# Shaping a minibinder against a bacterial deaminase

An arginine stands at the start of a helix on bacterial 2-iminobutanoate/2-iminopropanoate deaminase, its positive charge close to several aspartates. This site is the target of a helical, 94-residue minibinder. Every structure and binding outcome here comes from computation, and none from measurement.

Target sequence: MSEKQVIGEPLVIDGRRLSLSRAVRAGDFVYLTGQVPMQDGAVMTKGAIEDQTRVVLDDITATLAVAGCTRDDVVKAMVWLTDRSDFPGFDLVYGEYFPNDPPARSAVVTDLLVDVRVEVEVVAYKPLARA

Starting binder: SFKEEVVSEYAAEFDKAKTEDGKERALKRLGGRYYDFVIANIEGDHVKLLAKQLREASEKVDAAEDGSEAYKYFDAETKVVAYAVWVLKQKLRQ

Predicted starting complex, target first:
């Protein structure tokens, strides 16, 4: 069994392949890339924090599914916001996606490499069936 | 309306704020004021009311031209309303 398994298609943004994987499985853990709001292969630079957060969490949910995971398998989330006043709106949407036994979480305010309001990274724990 | 007064005041304070702490203090004060107003003066299901207001304001942000006065107002509205919903939900969990 390989020590590391790349999951998902190569990530291409604005026609350029980036040096990162969408997700990587190592044993029982799946590590997802930091997700920014995206639409049709391009960065989503517009929209309220609530809408950007939904797009991010929907994309994370889709990536988890490719790895055989659900949001209930997420054990850690790291959140980056660009505007402290966006935390309440972010948290309302986040709570809709993680309503029960939410993952451990860190959240900070910082500049991001693209013009968006939010980025989220998660780690999932999902033991593989050994059939 | 009271909401419009609070939102306009927050939009102005957001524009003037030089730090993230300043933005947060203004939001706590003005979002808290709107929360208190809703609890004291509006009957019915506050969660449903505020959630509807937030959804409507978010749609207006999405439709507004970036950097316009309309964008600034509706962005401030989403923050004030989201703060009020967020406070309400925290209190309901206690």

That arginine, Arg84, faces the binder's second helix. The third helix lies by target Ala48 and Glu50, and the fourth runs along the target from Ser85 to Leu92. Each trial changes the baseline, meaning the best binder so far.

## Serine in place of Glu20

Glu20, in helix 2, rests against target Arg84 and Val109, hydrogen-bonds to the Arg84 backbone and lies near target Asp83. How would serine change the interaction?

It is predicted to strengthen it, and Ser20 joins the baseline. Serine keeps the packing and hydrogen bond with Arg84. Target Asp83 gains a salt bridge with binder Lys23, while losing contact with binder Phe14 and Lys79. Removing a negative charge beside Asp83 probably relieves repulsion.

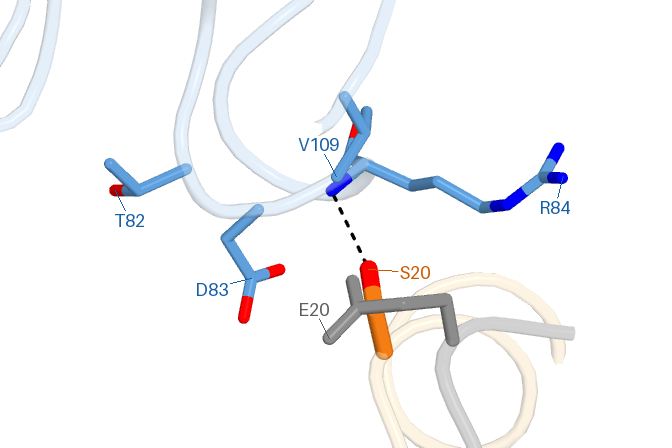
Serine (orange) in place of Glu20 (gray), with target Thr82, Asp83, Arg84 and Val109 in blue. These views use one predicted model apiece and draw its polar contacts as dashes; the description keeps to bonds found in a majority of the models.

## Lysine in place of Leu54

Leu54, in helix 3, lies against target Glu50. Is the effect of lysine on affinity positive, negative or null?

Strongly negative in the prediction, so leucine stays. No reliable bound arrangement emerges. Although lysine could in principle pair with glutamate, this spot seems to need leucine's nonpolar packing.

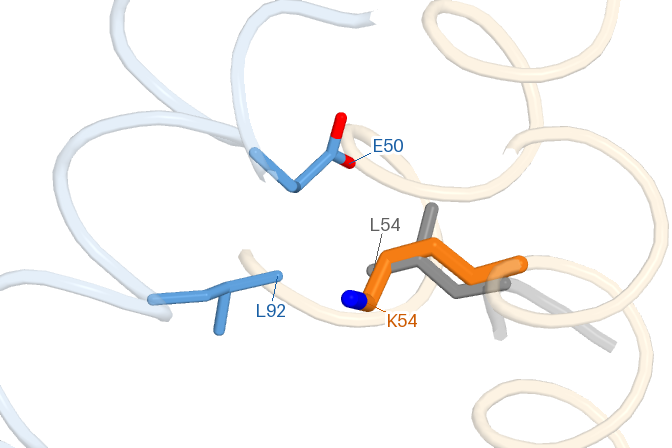
Lysine in place of Leu54, with target Glu50 and Leu92.

## Arginine in place of Asp21

Asp21, in helix 2, only grazes target Arg84. Suppose someone swaps in arginine: would that be an upgrade for binding?

Yes, a predicted upgrade, and it is carried forward. Arg21 packs against Arg84 despite their like charges. Its longer side chain may supply enough contact to outweigh the repulsion.

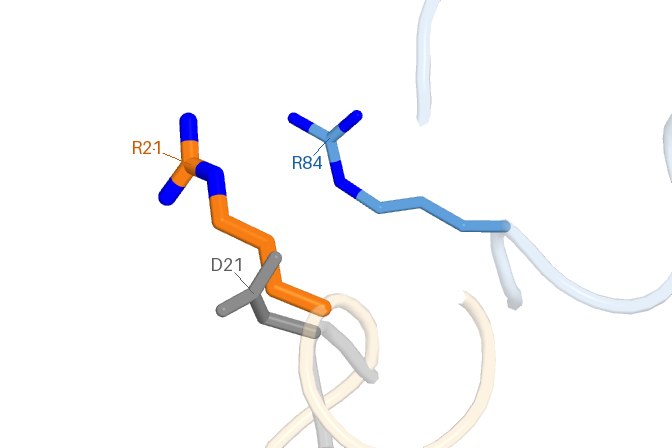
Arginine in place of Asp21, with target Arg84.

## Isoleucine in place of Lys79

Lys79, in helix 4, touches and hydrogen-bonds to target Ser85 and forms a salt bridge with target Asp86, near the target's positive Arg117. Does isoleucine give the target a stronger partner than the baseline?

No, a much weaker one by prediction, and lysine remains. The variant cannot be placed on the target with confidence. Isoleucine can form neither the hydrogen bond nor the salt bridge, which likely explains the loss.

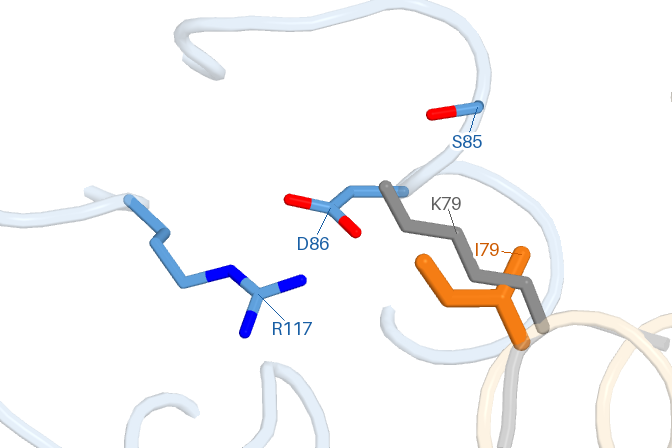
Isoleucine in place of Lys79, laid onto the earlier design's pose, with target Ser85, Asp86 and Arg117.

## Leucine in place of Trp86

Trp86, in helix 4, lies across target Phe87, Pro88, Asp91 and Leu92, and hydrogen-bonds to Asp91. Is the interaction likely to be reinforced by leucine?

No, it is expected to be badly undermined, so tryptophan stays. The binder's position becomes uncertain. Leucine is also hydrophobic, but it lacks the broad ring and hydrogen-bond donor that appear to suit this patch.

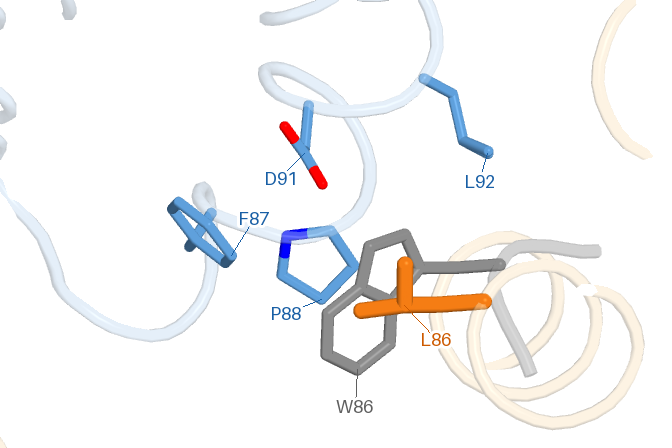
Leucine in place of Trp86, with target Phe87, Pro88, Asp91 and Leu92.

## Asparagine in place of Arg21

The binder's Arg21 leans on target Arg84, one positive charge beside another. How would neutral asparagine change the interaction?

It is predicted to weaken it greatly, and arginine is kept. Asn21 touches and hydrogen-bonds to Arg84, and binder Ala64 gains a backbone hydrogen bond with target Lys46. These contacts do not explain so large a loss, though asparagine is short, like the earlier aspartate.

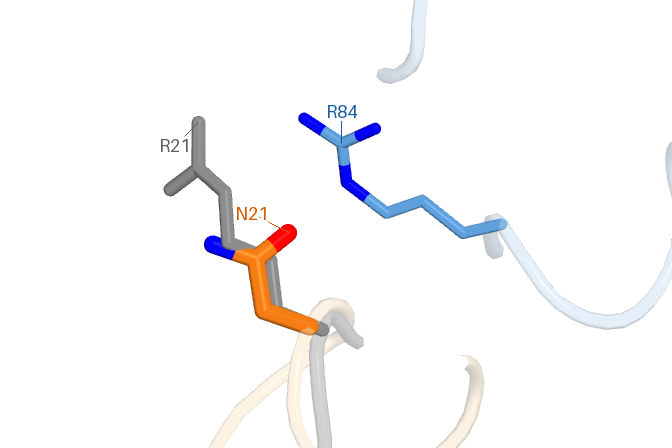
Asparagine in place of Arg21, with target Arg84.

## Arginine in place of Lys23

Lys23, in helix 2, forms a salt bridge with target Asp83. Is the effect of arginine on affinity positive, negative or null?

Positive, as computed, and Arg23 enters the baseline. It keeps the salt bridge and also packs against Asp83. Its broad, flat guanidinium group probably offers more surface than lysine's small amino tip.

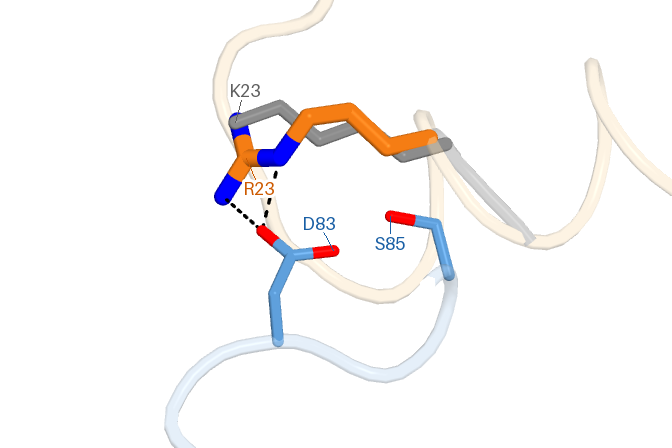
Arginine in place of Lys23, with target Asp83 and Ser85.

## Isoleucine in place of Thr78

Thr78, in helix 4, makes only light contact with target Ala48 and Glu50. Suppose isoleucine goes in: is that an upgrade?

No, a predicted downgrade, so threonine stays. Ile78 packs against Ala48, and hydrogen bonds appear from binder Ser58 to target Asp51 and from binder Tyr71 to target Arg117. However, binder Leu54 loses target Glu50, and binder Val61 loses target Gly47 and Ala48. The added bulk may be nudging helix 3 out of place.

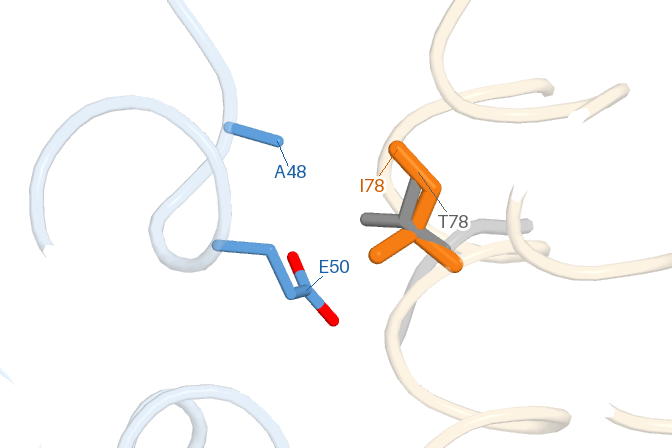
Isoleucine in place of Thr78, with target Ala48 and Glu50.

## Glutamate in place of Arg21

Binder Arg21 rests against the similarly charged target Arg84. Would glutamate, which reverses the charge, give the target a stronger partner?

No, an equivalent one in the prediction, and arginine remains. Glu21 keeps the packing and adds a salt bridge with Arg84. With arginine and glutamate level, and aspartate and asparagine behind arginine, length seems to matter more here than charge.

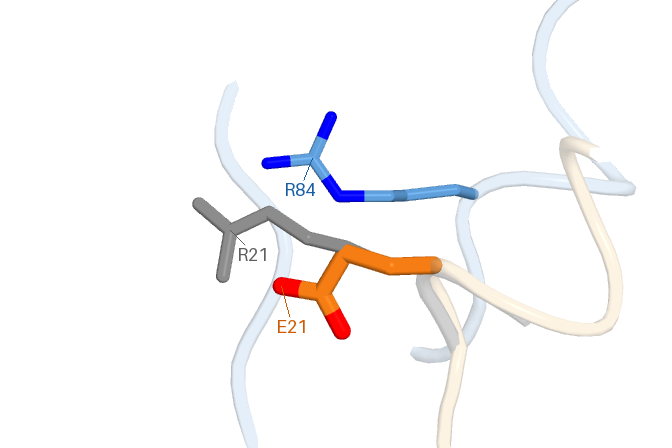
Glutamate in place of Arg21, with target Arg84.

## Methionine in place of Val85

Val85, in helix 4, touches target Leu92. Is methionine likely to reinforce the interaction?

No, modelled binding is likely left as is, and so is the baseline. Met85 still meets Leu92, and binder Tyr71 gains a hydrogen bond to target Arg117. Either nonpolar side chain apparently serves this contact.

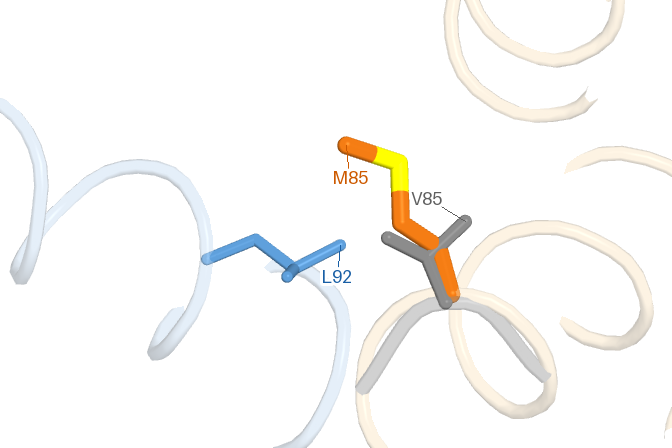
Methionine in place of Val85, with target Leu92.

## Leucine in place of both Asp66 and Val85

Asp66, in a binder loop, lies against target Lys46, while binder Val85 meets target Leu92. How would leucine at both positions change the interaction?

The pair is predicted to strengthen it, and both changes are carried forward. Leu66 only brushes target Thr45 and Lys46, and Leu85 keeps the Leu92 contact. Binder Tyr71 now packs against Lys46, and binder Asp62 no longer sits close to the like charge of target Asp51. These shifts may help, but neither change can be credited alone.

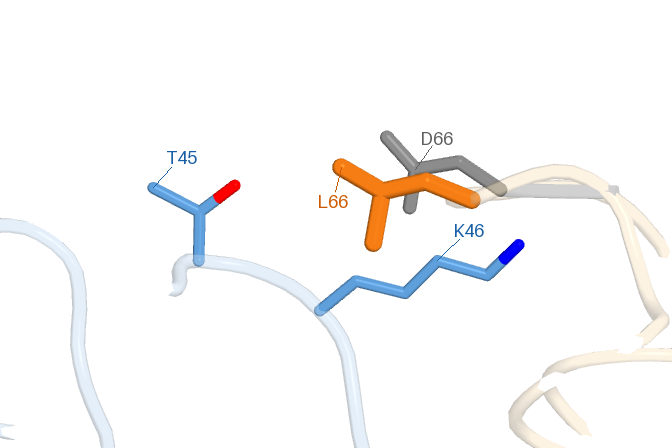
Leucine in place of Asp66, with target Thr45 and Lys46.

## Serine in place of Ala11, asparagine in place of Asp62

Ala11, in helix 1, has no consistent target contact, while Asp62, in helix 3, makes a backbone hydrogen bond with target Lys46. Is the joint effect of serine and asparagine positive, negative or null?

Null for predicted affinity, and neither is kept. Ser11 stays off the interface. Asn62 retains the backbone bond and hydrogen-bonds to target Asp51, and binder Leu66 settles against Lys46. The added contacts bring no evident benefit.

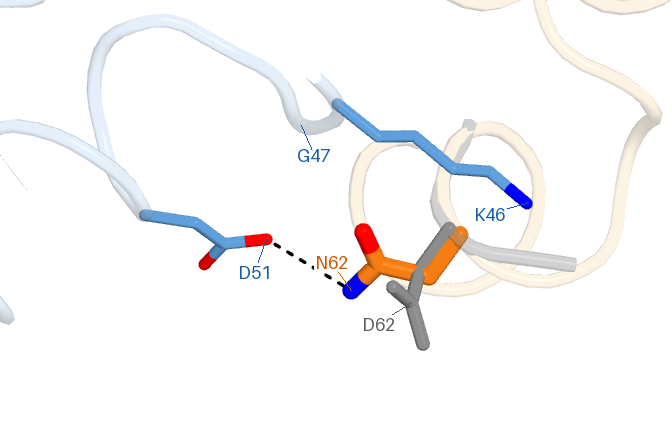
Asparagine in place of Asp62, with target Lys46, Gly47 and Asp51.

## Methionine in place of Leu85

Binder Leu85 sits against target Leu92. Suppose methionine replaces it: would that be an upgrade?

No, the prediction is more of a wash, and leucine stays. Met85 makes the same contact. Methionine has now matched both valine and leucine, which suggests, without proving, that the earlier paired gain owes more to position 66.

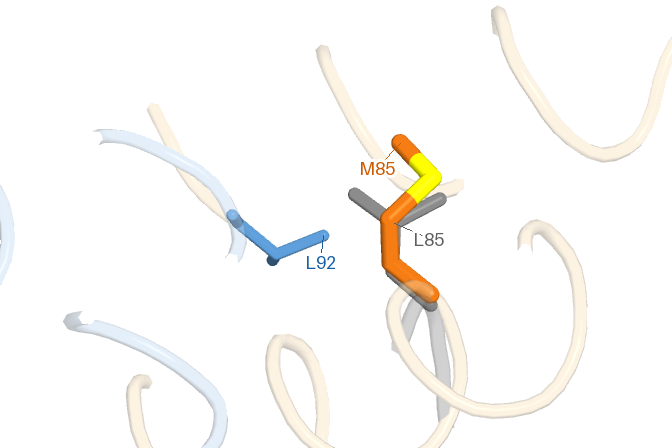
Methionine in place of Leu85, with target Leu92.

## Methionine in place of Val61

Val61, in helix 3, covers Gly47 and Ala48 in a target loop. Does methionine give the target a stronger partner?

No, an equivalent one as modelled, so valine remains. Met61 covers the same residues. Their small size may leave little extra surface for a longer side chain to use.

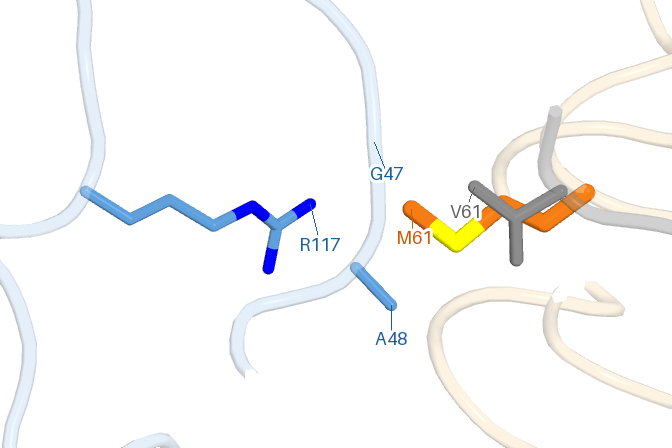
Methionine in place of Val61, with target Gly47, Ala48 and Arg117.

## Alanine in place of Thr78

In the current baseline, Thr78 rests on target Ala48. Is the interaction likely to be reinforced by alanine?

No, it is expected to stay much as it is, and threonine is retained. Ala78 only skims target Ala48 and Glu50, while binder Leu66 gains contact with target Lys46. Given the isoleucine result, this position seems to tolerate shrinking better than growing.

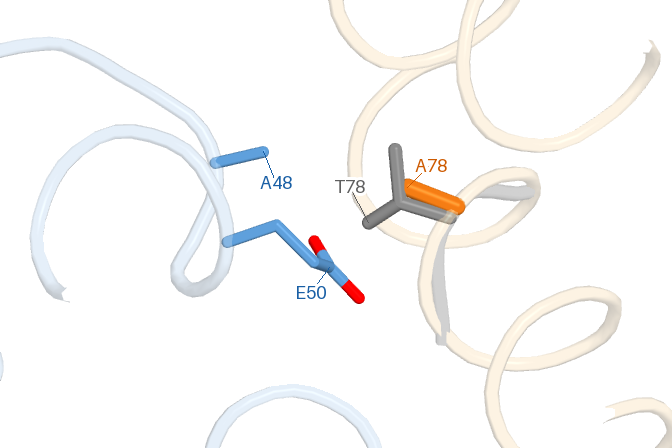
Alanine in place of Thr78, with target Ala48 and Glu50.

## Arginine in place of Lys3, phenylalanine in place of Tyr10

In helix 1, Lys3 makes no lasting target contact and Tyr10 just reaches target Ser85. How would arginine and phenylalanine change the interaction?

They likely wouldn't change predicted binding, and the baseline stands. Neither new residue holds a target contact, although binder Leu27 gains one with target Pro88. Both changes are conservative and probably too peripheral to matter.

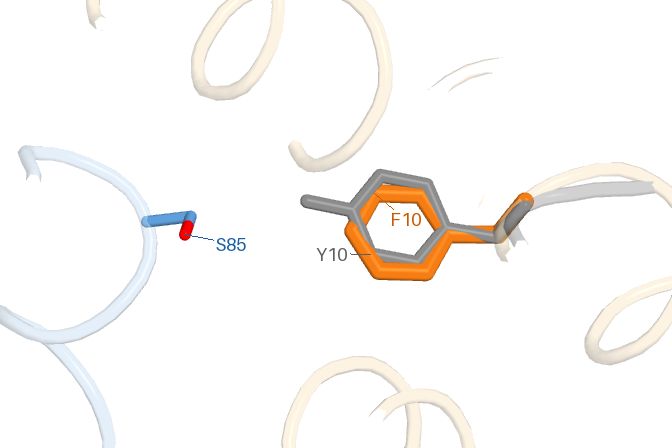
Phenylalanine in place of Tyr10, with target Ser85.

## Arginine in place of Ser58

Ser58, in helix 3, lightly touches target Ala48, Glu50 and Asp51. Is the effect of arginine on affinity positive, negative or null?

Null, as computed, so serine stays. Arg58 packs against Glu50 and forms a salt bridge with Asp51, and binder Leu66 meets target Lys46. The new arginine also approaches the target's Arg54, whose positive charge may cancel the benefit.

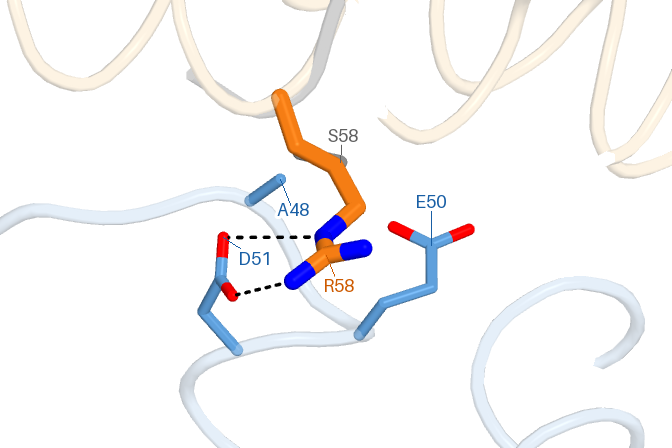
Arginine in place of Ser58, with target Ala48, Glu50 and Asp51.

## Isoleucine in place of Val61

Binder Val61 lies over target Gly47 and Ala48. Suppose someone swaps in isoleucine: is that an upgrade?

No, a predicted wash, and valine is kept. Ile61 holds the same contacts, while binder Asp62 moves near the like charge of target Asp51 and binder Ser20 loses its packing with target Asp83. As with methionine, extra nonpolar bulk seems to add little.

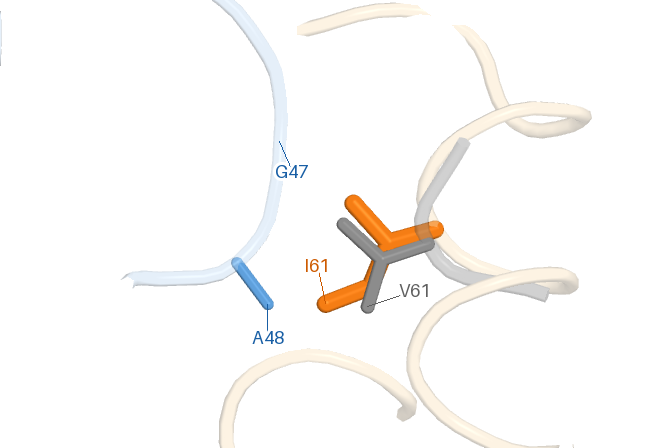
Isoleucine in place of Val61, with target Gly47 and Ala48.

## Tryptophan in place of Tyr71

Tyr71, in helix 4, leans on target Lys46 and hydrogen-bonds to the backbone of target Gly47. Would tryptophan give the target a stronger partner?

No, an equivalent one by prediction, and tyrosine stays. Trp71 lacks that hydrogen bond and only grazes target Lys46 and Arg117, so tyrosine's particular contacts appear dispensable.

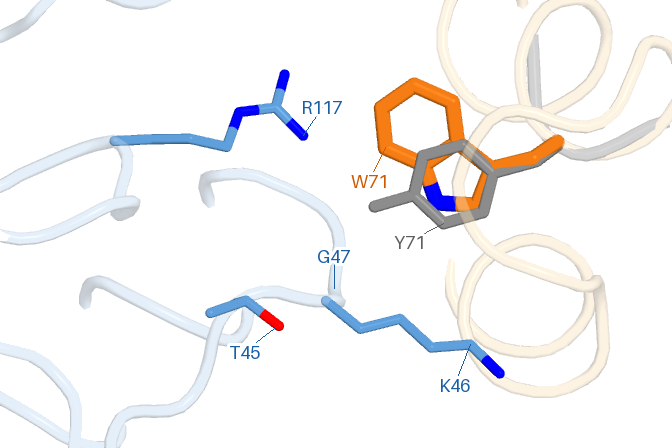
Tryptophan in place of Tyr71, with target Thr45, Lys46, Gly47 and Arg117.

## The resulting design

The best design carries Ser20, Arg21, Arg23, Leu66 and Leu85. It is predicted to bind far better than the start, and its interface is modelled with confidence.

Final binder: SFKEEVVSEYAAEFDKAKTSRGRERALKRLGGRYYDFVIANIEGDHVKLLAKQLREASEKVDAAELGSEAYKYFDAETKVVAYALWVLKQKLRQ

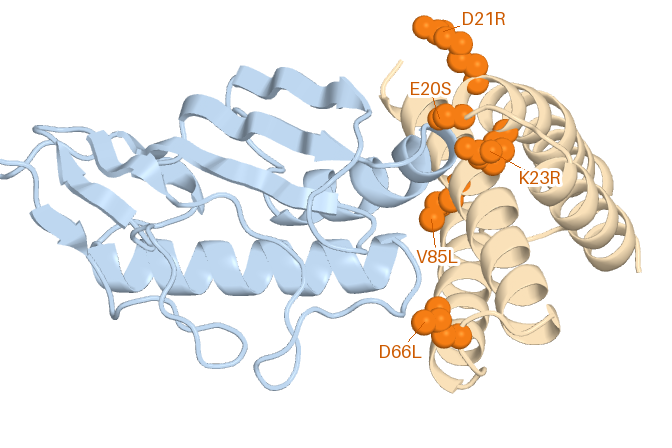
The whole final complex, with the target pale blue, the binder pale orange and side chains that differ from the start as orange spheres.

## What this target wants from a binder

The predictions favor keeping the binder's apparent anchors: tryptophan at 86 over target Phe87, Pro88, Asp91 and Leu92, lysine at 79 for target Ser85 and Asp86, and leucine at 54 against target Glu50. Replacing them with leucine, isoleucine and lysine, respectively, is very costly to predicted binding.

Around target Asp83 and Arg84, they favor a small, neutral serine at binder position 20, arginine at 23, and a long side chain of either charge at 21. Glutamate at 20 and the short aspartate or asparagine at 21 fare worse.

Binder positions 61 and 85 accept several nonpolar side chains, and leucines at 66 and 85 are favored as a pair. Position 71 takes tyrosine or tryptophan, while 78 does better with threonine or alanine than with isoleucine. An added salt bridge or hydrogen bond, as at 58 or 62, is no guarantee of stronger predicted binding.